Substitutions in a nanobody against a DUF6894 family protein

The target, a DUF6894 family protein from Alphaproteobacteria: MALYFFDTNDGDIFMEDDVGTEYSDLALVKVDAATTLAEIARDAVSKSVRRELSVAVRDELGPVLLTRMMFETIVLRNA

The starting nanobody, numbered sequentially along its chain: QVQLQESGGGLVQAGGSLRLSCTVSGRISGYSAAGWFRQAAGKGREFVAAMSWSSDSTYHTDSVKGRFTISKDSAKNTMYLQMNSLKPEDTAVYYCAHSRLGLYFLINGRGVNWGQGTQVTVSS

Structure prediction before any mutation:
């Protein structure tokens, strides 16, 4: 079991994870990071036309993975 | 640093009702979630109900579905658990829970900030 921290950025606010979550398998960390990113996106896309979103995972040794998404709505009729 | 304050526990006869309250303080995002877990004597902590701060989506464990209702008052940053038709097996310490990582983490008890708990006792 290793402790991982999921820091989030919703394009407006960065929030550091000060709790952490224990995992025995890095594949599960990757799934949970992606799932978190999707939840951030669901909240964010109704509020903006362009956002850069990320979940950065770290452990006691440092950065482990980064999952990110860029959302943009471009209005083509009247640009 | 989310801080949680529960209230509303107590002793009630079977078939009765209680309403638990949990006030959440600190920085809260819309994608975060809050909910309730419970722990009966000699048992592990189990999920009861949860909801997102930004949506009307709610989730209840099967054993309380139809009897318990989770709700929120966003102006007061307060979440409620209305418990109706209480049974002796509902006796437990009820913990308010919050996850900055959203409903998925909360429901699975991961990355959760916990309250101190409030005792609910249902007598037959």
């Amino acid at each position: 079991m290793a402790l991982y921290f999921f820091d989030t950025n919703d394009g407006d606010i960065f929030m550091e994870d000060d709790v952490g979550t224990e995992y025995s398998d890095l594949a599960l960390v990757k799934v949970d990071a992606a799932t978190t990113l999707a939840e951030i996106a669901r909240d964010a896309v109704s509020k903006s036309v362009r956002r850069e979103l990320s979940v950065a995972v770290r452990d006691e040794l440092g950065p482990v993975l980064l999952t990110r998404m860029m959302f943009e709505t471009i209005v083509l009729r009247n640009a | 640093q989310v801080q949680l304050q529960e209230s509303g526990g107590g002793l009630v006869q079977a078939g009765g009702s209680l309403r638990l309250s949990c006030t959440v303080s600190g920085r809260i995002s819309g994608y975060s979630a809050a909910g309730w877990f419970r722990q009966a004597a000699g048992k592990g902590r189990e999920f009861v109900a949860a909801m997102s701060w930004s949506s009307d989506s709610t989730y209840h464990t099967d054993s309380v579905k139809g009897r318990f209702t989770i709700s929120k008052d966003s102006a007061k940053n307060t979440m409620y658990l209305q418990m109706n038709s209480l049974k002796p097996e509902d006796t437990a310490v009820y913990y308010c829970a919050h996850s900055r990582l959203g409903l998925y983490f909360l429901i699975n008890g991961r990355g959760v900030n916990w309250g101190q708990g409030t005792q609910v006792t249902v007598s037959s």

All structures and binding effects described here are computed predictions, not measurements.

1. Y31K replaces the binder's Tyr31 in CDR1, which hydrogen-bonds to target Thr8 and rests against Asp10, Ile40 and Asp43. The variant's predicted affinity sinks below that of the starting design, which remains the incumbent. No reliable pose emerges. Despite the nearby acids, a flexible, charged lysine may be a poor partner for Thr8 and the nonpolar Ile40.

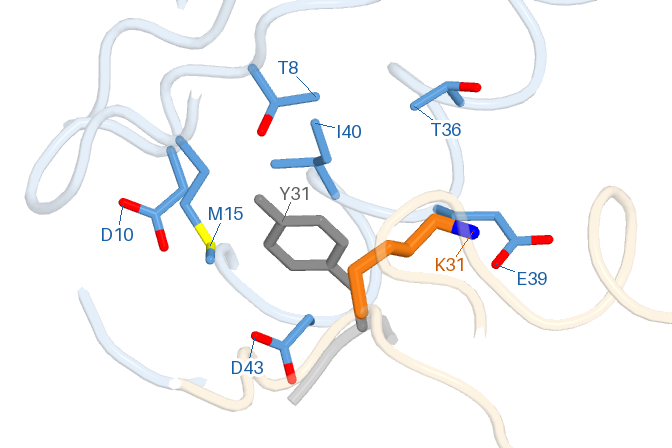
Y31K on the earlier pose near target Thr8, Asp10, Ile40 and Asp43, with the old side chain gray, the new one orange and target residues blue. Only one of the repeated predictions is pictured each time, with dashes for its possible hydrogen bonds; some don't hold up in repeat predictions, and the text doesn't count them.

2. S52R changes Ser52 in CDR2, which has no consistent contact with the target. The modelled grip is tighter than before, and the variant becomes the incumbent. Arg52 forms a salt bridge with target Glu39 and lies against Arg42. Reaching the helix's acid probably outweighs both that like charge and the contacts lost elsewhere, between binder Phe105 and target Phe6 and between binder Gly111 and target Thr21.

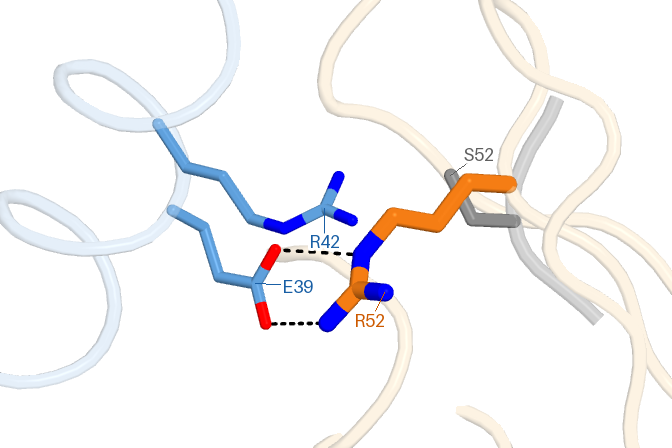
S52R with target Glu39 and Arg42.

3. L103P alters Leu103 in CDR3, which only grazes target Glu39. In this model, the substitution appears to leave the binder worse at binding, and it is discarded. Proline grazes Glu39 just as leucine does, so the contacts do not explain the decline.

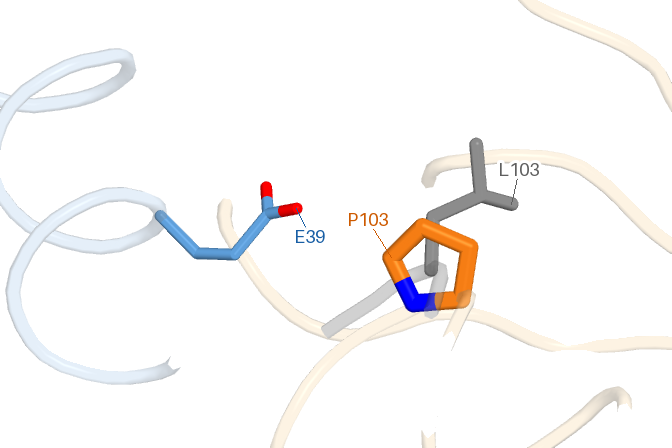
L103P beside target Glu39.

4. S57R, R100P and I107R arrive together. Ser57 in CDR2 brushes target Arg42; in CDR3, Arg100 rests on target Met15 and Ile107 has no lasting contact. The model says the trio greatly weakens the interface, so the incumbent stays. The complex cannot be placed with confidence. Arg57 might be repelled by target Arg42, but no substitution can be singled out.

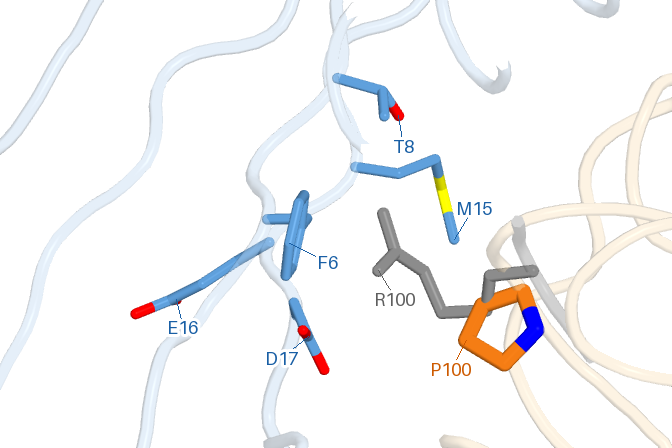
R100P with target Met15, Glu16 and Asp17.

5. Y31N, R100P and L101T span CDR1 and CDR3. Tyr31 hydrogen-bonds to target Thr8 and touches Asp10, Ile40 and Asp43, Arg100 meets target Met15, and Leu101 lies against target Phe6 and Thr36. Predicted affinity rises above the incumbent's, and all three are carried forward.

Asn31 keeps the Thr8 bond and Ile40 contact, Thr101 keeps Phe6, and Pro100 spreads across Met15, Asp17 and Val19. The binder's Gln1 engages target Asp18 and Val19, and its Leu103 gains a backbone hydrogen bond to Glu39. Binder Arg52 no longer crowds target Arg42, though Ser54 loses its bond to Asp43. The nanobody may be seated better overall, but the credit belongs to the set.

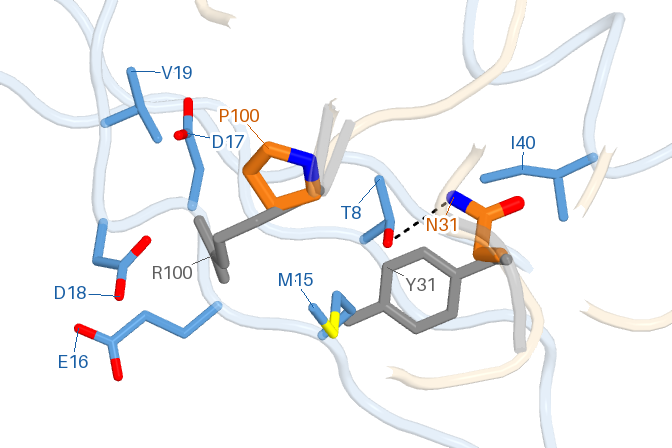
Y31N and R100P near target Thr8, Met15, Asp17, Val19 and Ile40, with the old binder laid onto the new pose.

6. N31W, Y104I and G111S come next. Asn31 bonds to target Thr8 and touches Ile40. In CDR3, Tyr104 lies against target Asp32 and Thr35, hydrogen-bonding to Asp32 and, through the backbone, to Glu39; Gly111 skims target Val19 to Thr21. The predicted grip is far looser, and the set is dropped. Trp31 keeps the Thr8 bond and covers more surface, and Ser111 bonds to Asp17 and Thr21, but Ile104 hardly reaches the helix. Losses there, and at binder Gln1 and Phe105, may outweigh the gains.

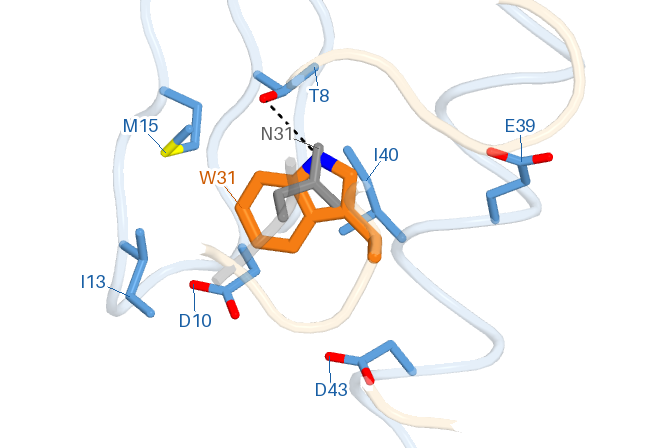
N31W among target Thr8, Asp10, Met15, Glu39 and Ile40.

7. P100F exchanges the proline lying across target Met15, Asp17 and Val19 for an aromatic residue. In this model, the binder appears much worse at binding, so Pro100 stays. Phe100 retains only Met15, and binder Gln1 loses contacts with target Asp18 and Val19. New contacts from binder Ser29 and Ser54 do not compensate. Proline's compact, rigid ring probably fits this target loop more closely.

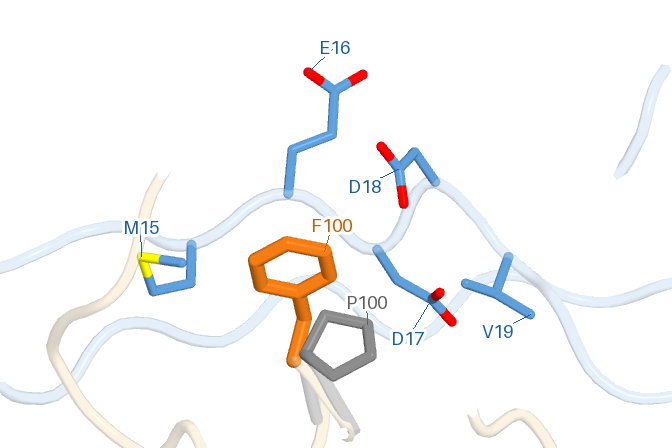
P100F along the target loop from Met15 to Val19.

8. Y104P removes the tyrosine that engages target Asp32, Thr35 and Glu39. The model says this severely weakens the interface, and the incumbent stands. Pro104 merely rests against Glu39, and the backbone bonds from binder positions 103 and 104 to that residue vanish. Proline has neither a hydroxyl nor a backbone NH to donate, which likely makes it a poor partner for this acidic helix.

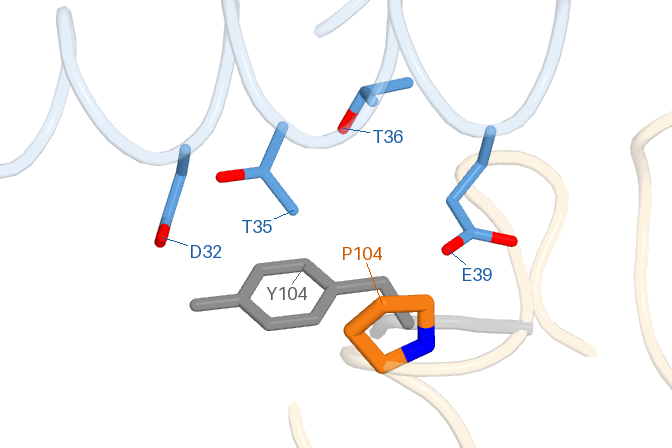
Y104P facing target Asp32, Thr35 and Glu39.

9. R52T, Y104R and F105V replace large interface residues. Arg52 pairs with target Glu39 and touches Asp43, Tyr104 holds the helix at Asp32, Thr35 and Glu39, and Phe105 in CDR3 contacts target Phe6, Thr21 and Asp32. Predicted affinity sinks far below the incumbent's, and none is kept. No trustworthy pose is found. Giving up a salt bridge and both aromatic rings plausibly removes too much support, though their shares are unknown.

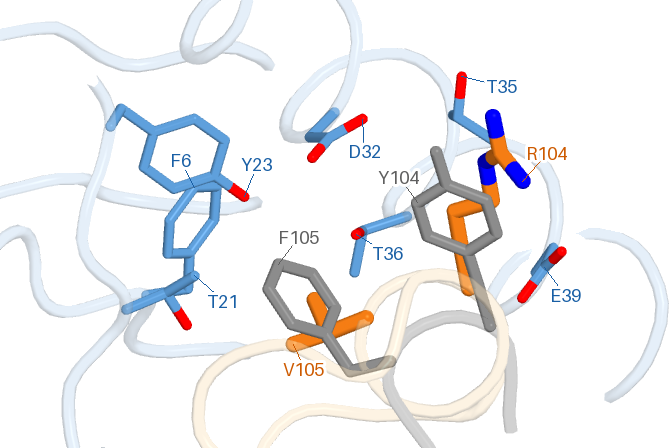
Y104R and F105V with target Phe6, Thr21, Asp32, Thr35 and Glu39.

10. G102V adds a branched side chain in CDR3, where Gly102 lightly touches target Glu39. The computed grip is much looser than before, so glycine remains. The model finds no dependable arrangement for the complex. Valine may lack room beside the helix, or the loop may need a backbone shape that glycine adopts more easily.

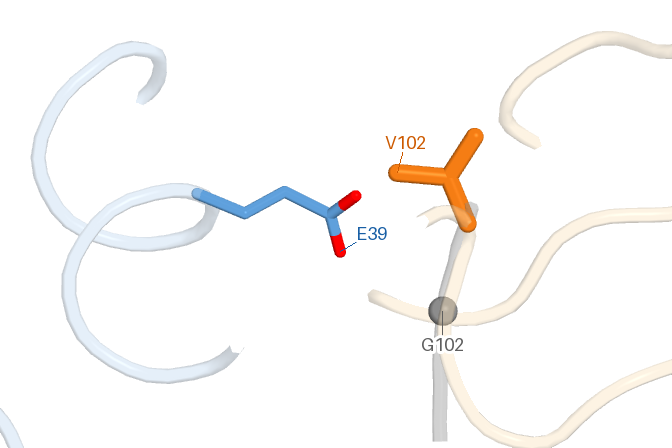
G102V on the earlier pose beside target Glu39.

11. P100A trims the ring that contacts target Met15, Asp17 and Val19. In this model, it appears to leave the binder far worse at binding, and it is rejected. Ala100 touches only Met15, and binder Gln1 loses Val19. Since larger and smaller replacements give up the same contacts, proline's shape and backbone restraint probably matter more than size.

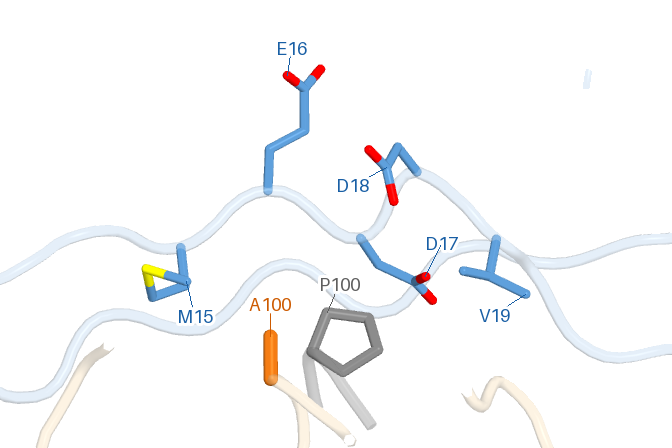
P100A near target Met15, Asp17 and Val19.

12. S29L enlarges Ser29 in CDR1, which brushes target Ile13 and Met15. The model says the interface stays about as strong, and the incumbent is unchanged. Leu29 settles against Ile13. The pairing is suitably hydrophobic, but may be too peripheral to add much.

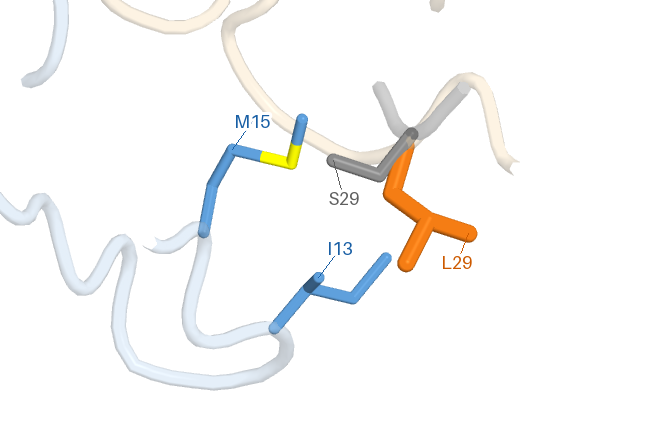
S29L with target Ile13 and Met15.

13. Y104W offers a larger ring where tyrosine meets target Asp32, Thr35 and Glu39. Predicted affinity falls below the incumbent's, so Tyr104 stays. Trp104 still hydrogen-bonds to Asp32 and lies on Thr35, but loses its close packing with Asp32 and the backbone bond to Glu39. An aromatic donor seems to do part of tyrosine's job, while the extra bulk may shift the backbone.

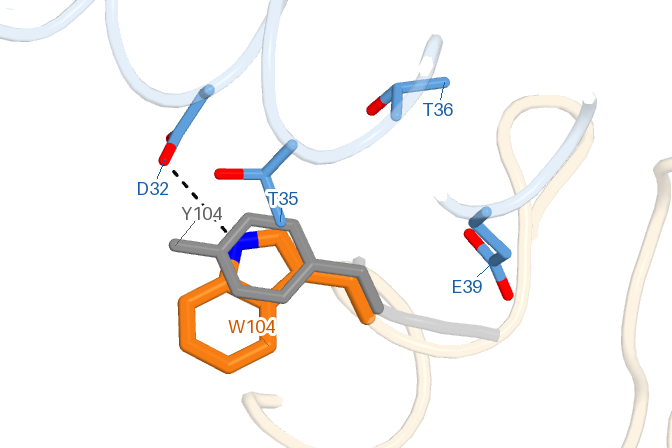
Y104W against target Asp32, Thr35 and Glu39.

14. L103P returns, now in a design where Leu103 makes a backbone hydrogen bond to target Glu39. The predicted grip is tighter than before, and this variant becomes the incumbent. Pro103 gives up that bond but nestles against Glu39, perhaps steadying a loop shape that now suits the helix. The opposite result in trial 3 suggests that its value depends on the substitutions adopted in trial 5.

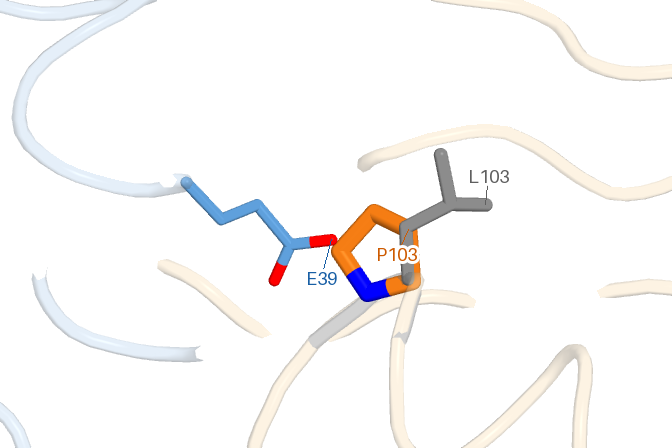
L103P next to target Glu39.

15. R52I, P100Y and P103K are combined. Arg52 now forms salt bridges with target Glu39 and Asp43, Pro100 spans target Met15, Asp17 and Val19, and Pro103 rests on Glu39. In this model, the binder appears far worse at binding, and the set is discarded. Its pose is too uncertain to interpret. Losing the charge pairing and both prolines could each contribute, as earlier single substitutions suggest.

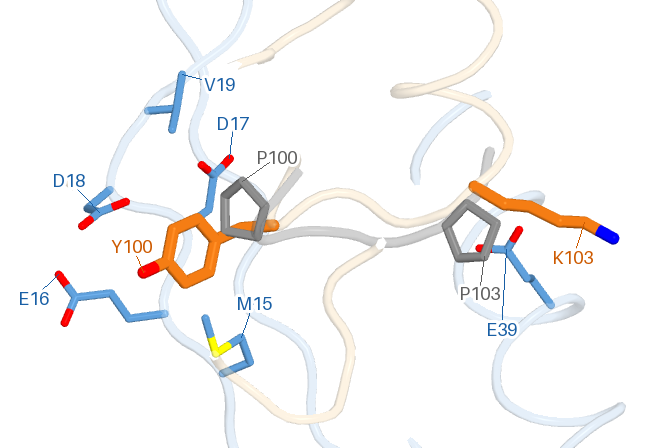
P100Y and P103K on the earlier pose near target Met15, Asp17, Val19 and Glu39.

16. N31Y and T101L restore starting residues, alongside Y104R. Asn31 bonds to target Thr8 and touches Asp10, Thr101 meets target Phe6, and Tyr104 engages target Asp32, Thr35 and Glu39. The model says these greatly weaken the interface, so the incumbent holds. Leu101 keeps Phe6, and Arg104 keeps Thr35 and pairs with Glu39, but loses Asp32. Tyr31 touches only Ile40, binder Pro100 loses Asp17 and Val19, and binder Arg52 again nears target Arg42. The new salt bridge apparently cannot offset this wider disturbance.

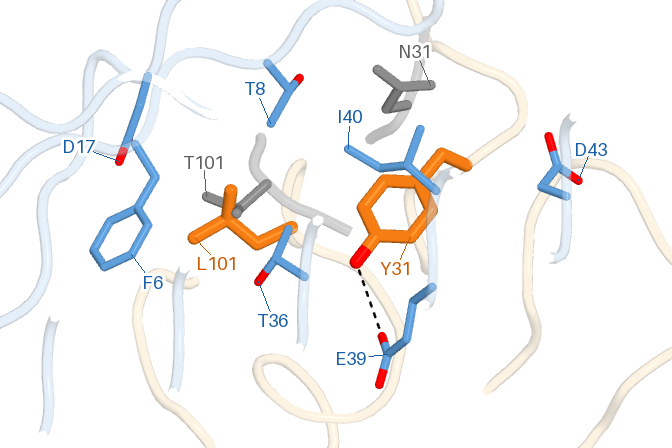
N31Y and T101L with target Phe6, Thr8, Thr36 and Ile40.

17. G30S, S54V and Y104Q alter each CDR. Gly30 skims target Ile13 and Ser54 skims target Lys47, while Tyr104 sits firmly on the helix from Asp32 to Glu39. Predicted affinity drops far below the incumbent's, and nothing is carried forward. No convincing pose results. Losing tyrosine is a likely cause, given trials 8 and 13, although the other substitutions cannot be cleared.

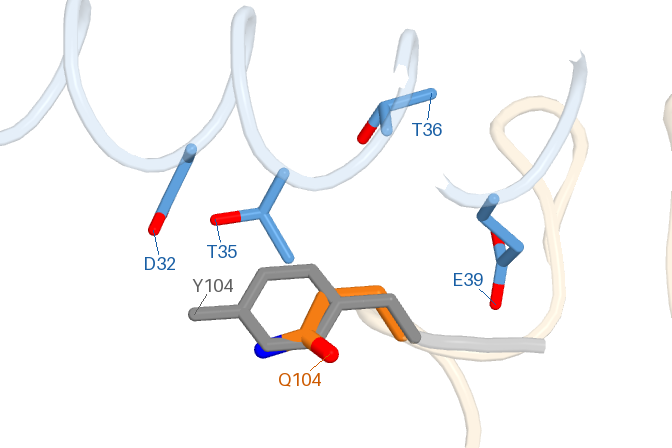
Y104Q on the earlier pose with target Asp32, Thr35 and Glu39.

18. S32G, Y104H and G111N follow. The binder's Ser32 in CDR1 grazes target Met15, Tyr104 bonds to target Asp32 and Glu39, and Gly111 brushes target Val19 to Thr21. The modelled grip is far looser, and the incumbent is retained. Gly32 makes no stable contact, while Asn111 bonds to Thr21. His104 lies against Asp32 and Thr35 but makes neither of tyrosine's hydrogen bonds, suggesting that a ring alone is insufficient, though it is not tested separately.

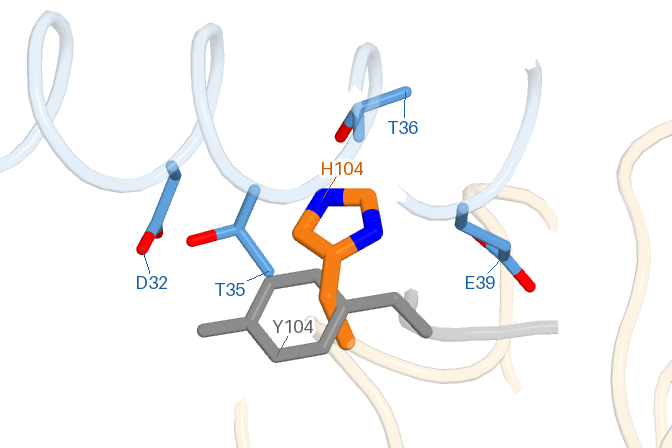
Y104H with target Asp32, Thr35 and Glu39.

19. R52Y, Y104N and G111Y replace Arg52, paired with target Glu39 and Asp43; Tyr104, bonded to target Asp32 and Glu39; and Gly111, lightly touching target Val19 to Thr21. In this model, they appear to leave the binder much worse at binding, and they are dropped. The binding position cannot be settled. Lost anchors on the helix and added bulk at position 111 are both possible causes.

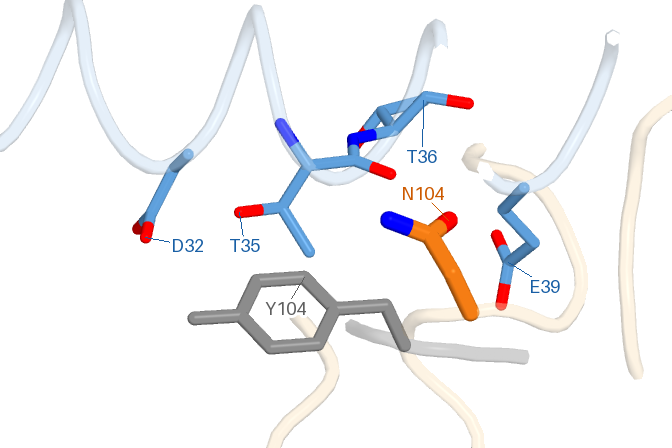
Y104N on the earlier pose near target Asp32, Thr35 and Glu39.

The best design is that of trial 14, carrying Y31N, S52R, R100P, L101T and L103P. It has a confidently modelled interface and is predicted to bind far better than the starting nanobody.

Its sequence: QVQLQESGGGLVQAGGSLRLSCTVSGRISGNSAAGWFRQAAGKGREFVAAMRWSSDSTYHTDSVKGRFTISKDSAKNTMYLQMNSLKPEDTAVYYCAHSPTGPYFLINGRGVNWGQGTQVTVSS

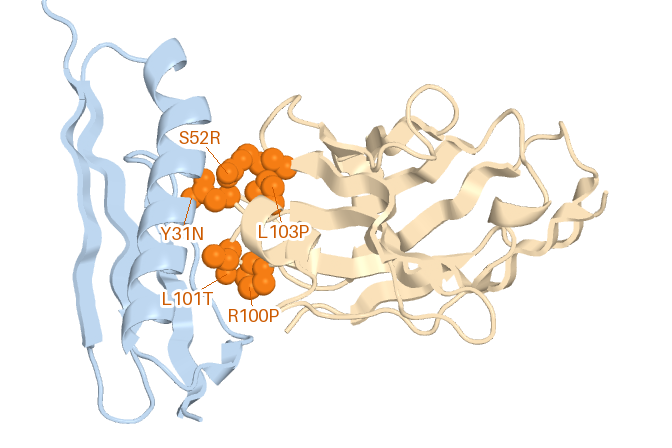
The final complex, with the target pale blue, the binder pale orange and side chains that differ from the start as orange spheres.

The predictions favor a binder that holds the target's acidic helix together with the neighboring strands and loop. On the helix, they favor a long, positive side chain at binder position 52 for Glu39 and Asp43, and tyrosine at 104 for Asp32, Thr35 and Glu39. Binder Phe105 covers target Phe6, Thr21 and Asp32, while binder Arg110 pairs with Asp32 and touches Thr21 and Tyr23, though neither is tested alone.

The preferred CDR3 has proline at 100 against target Met15, Asp17 and Val19, glycine at 102 and, in this setting, proline at 103. Small polar residues at 31 and 101, adopted together with Pro100, meet target Thr8 and Phe6, and the framework's Gln1 reaches target Asp18 and Val19.

The predictions disfavor replacing Pro100 or Tyr104, putting valine at 102 or lysine at 31, and combinations that remove Arg52. Extra positive charge is not reliably rewarded on this acidic surface, and the one clear gain comes where it reaches an acid while the main anchors stay in place.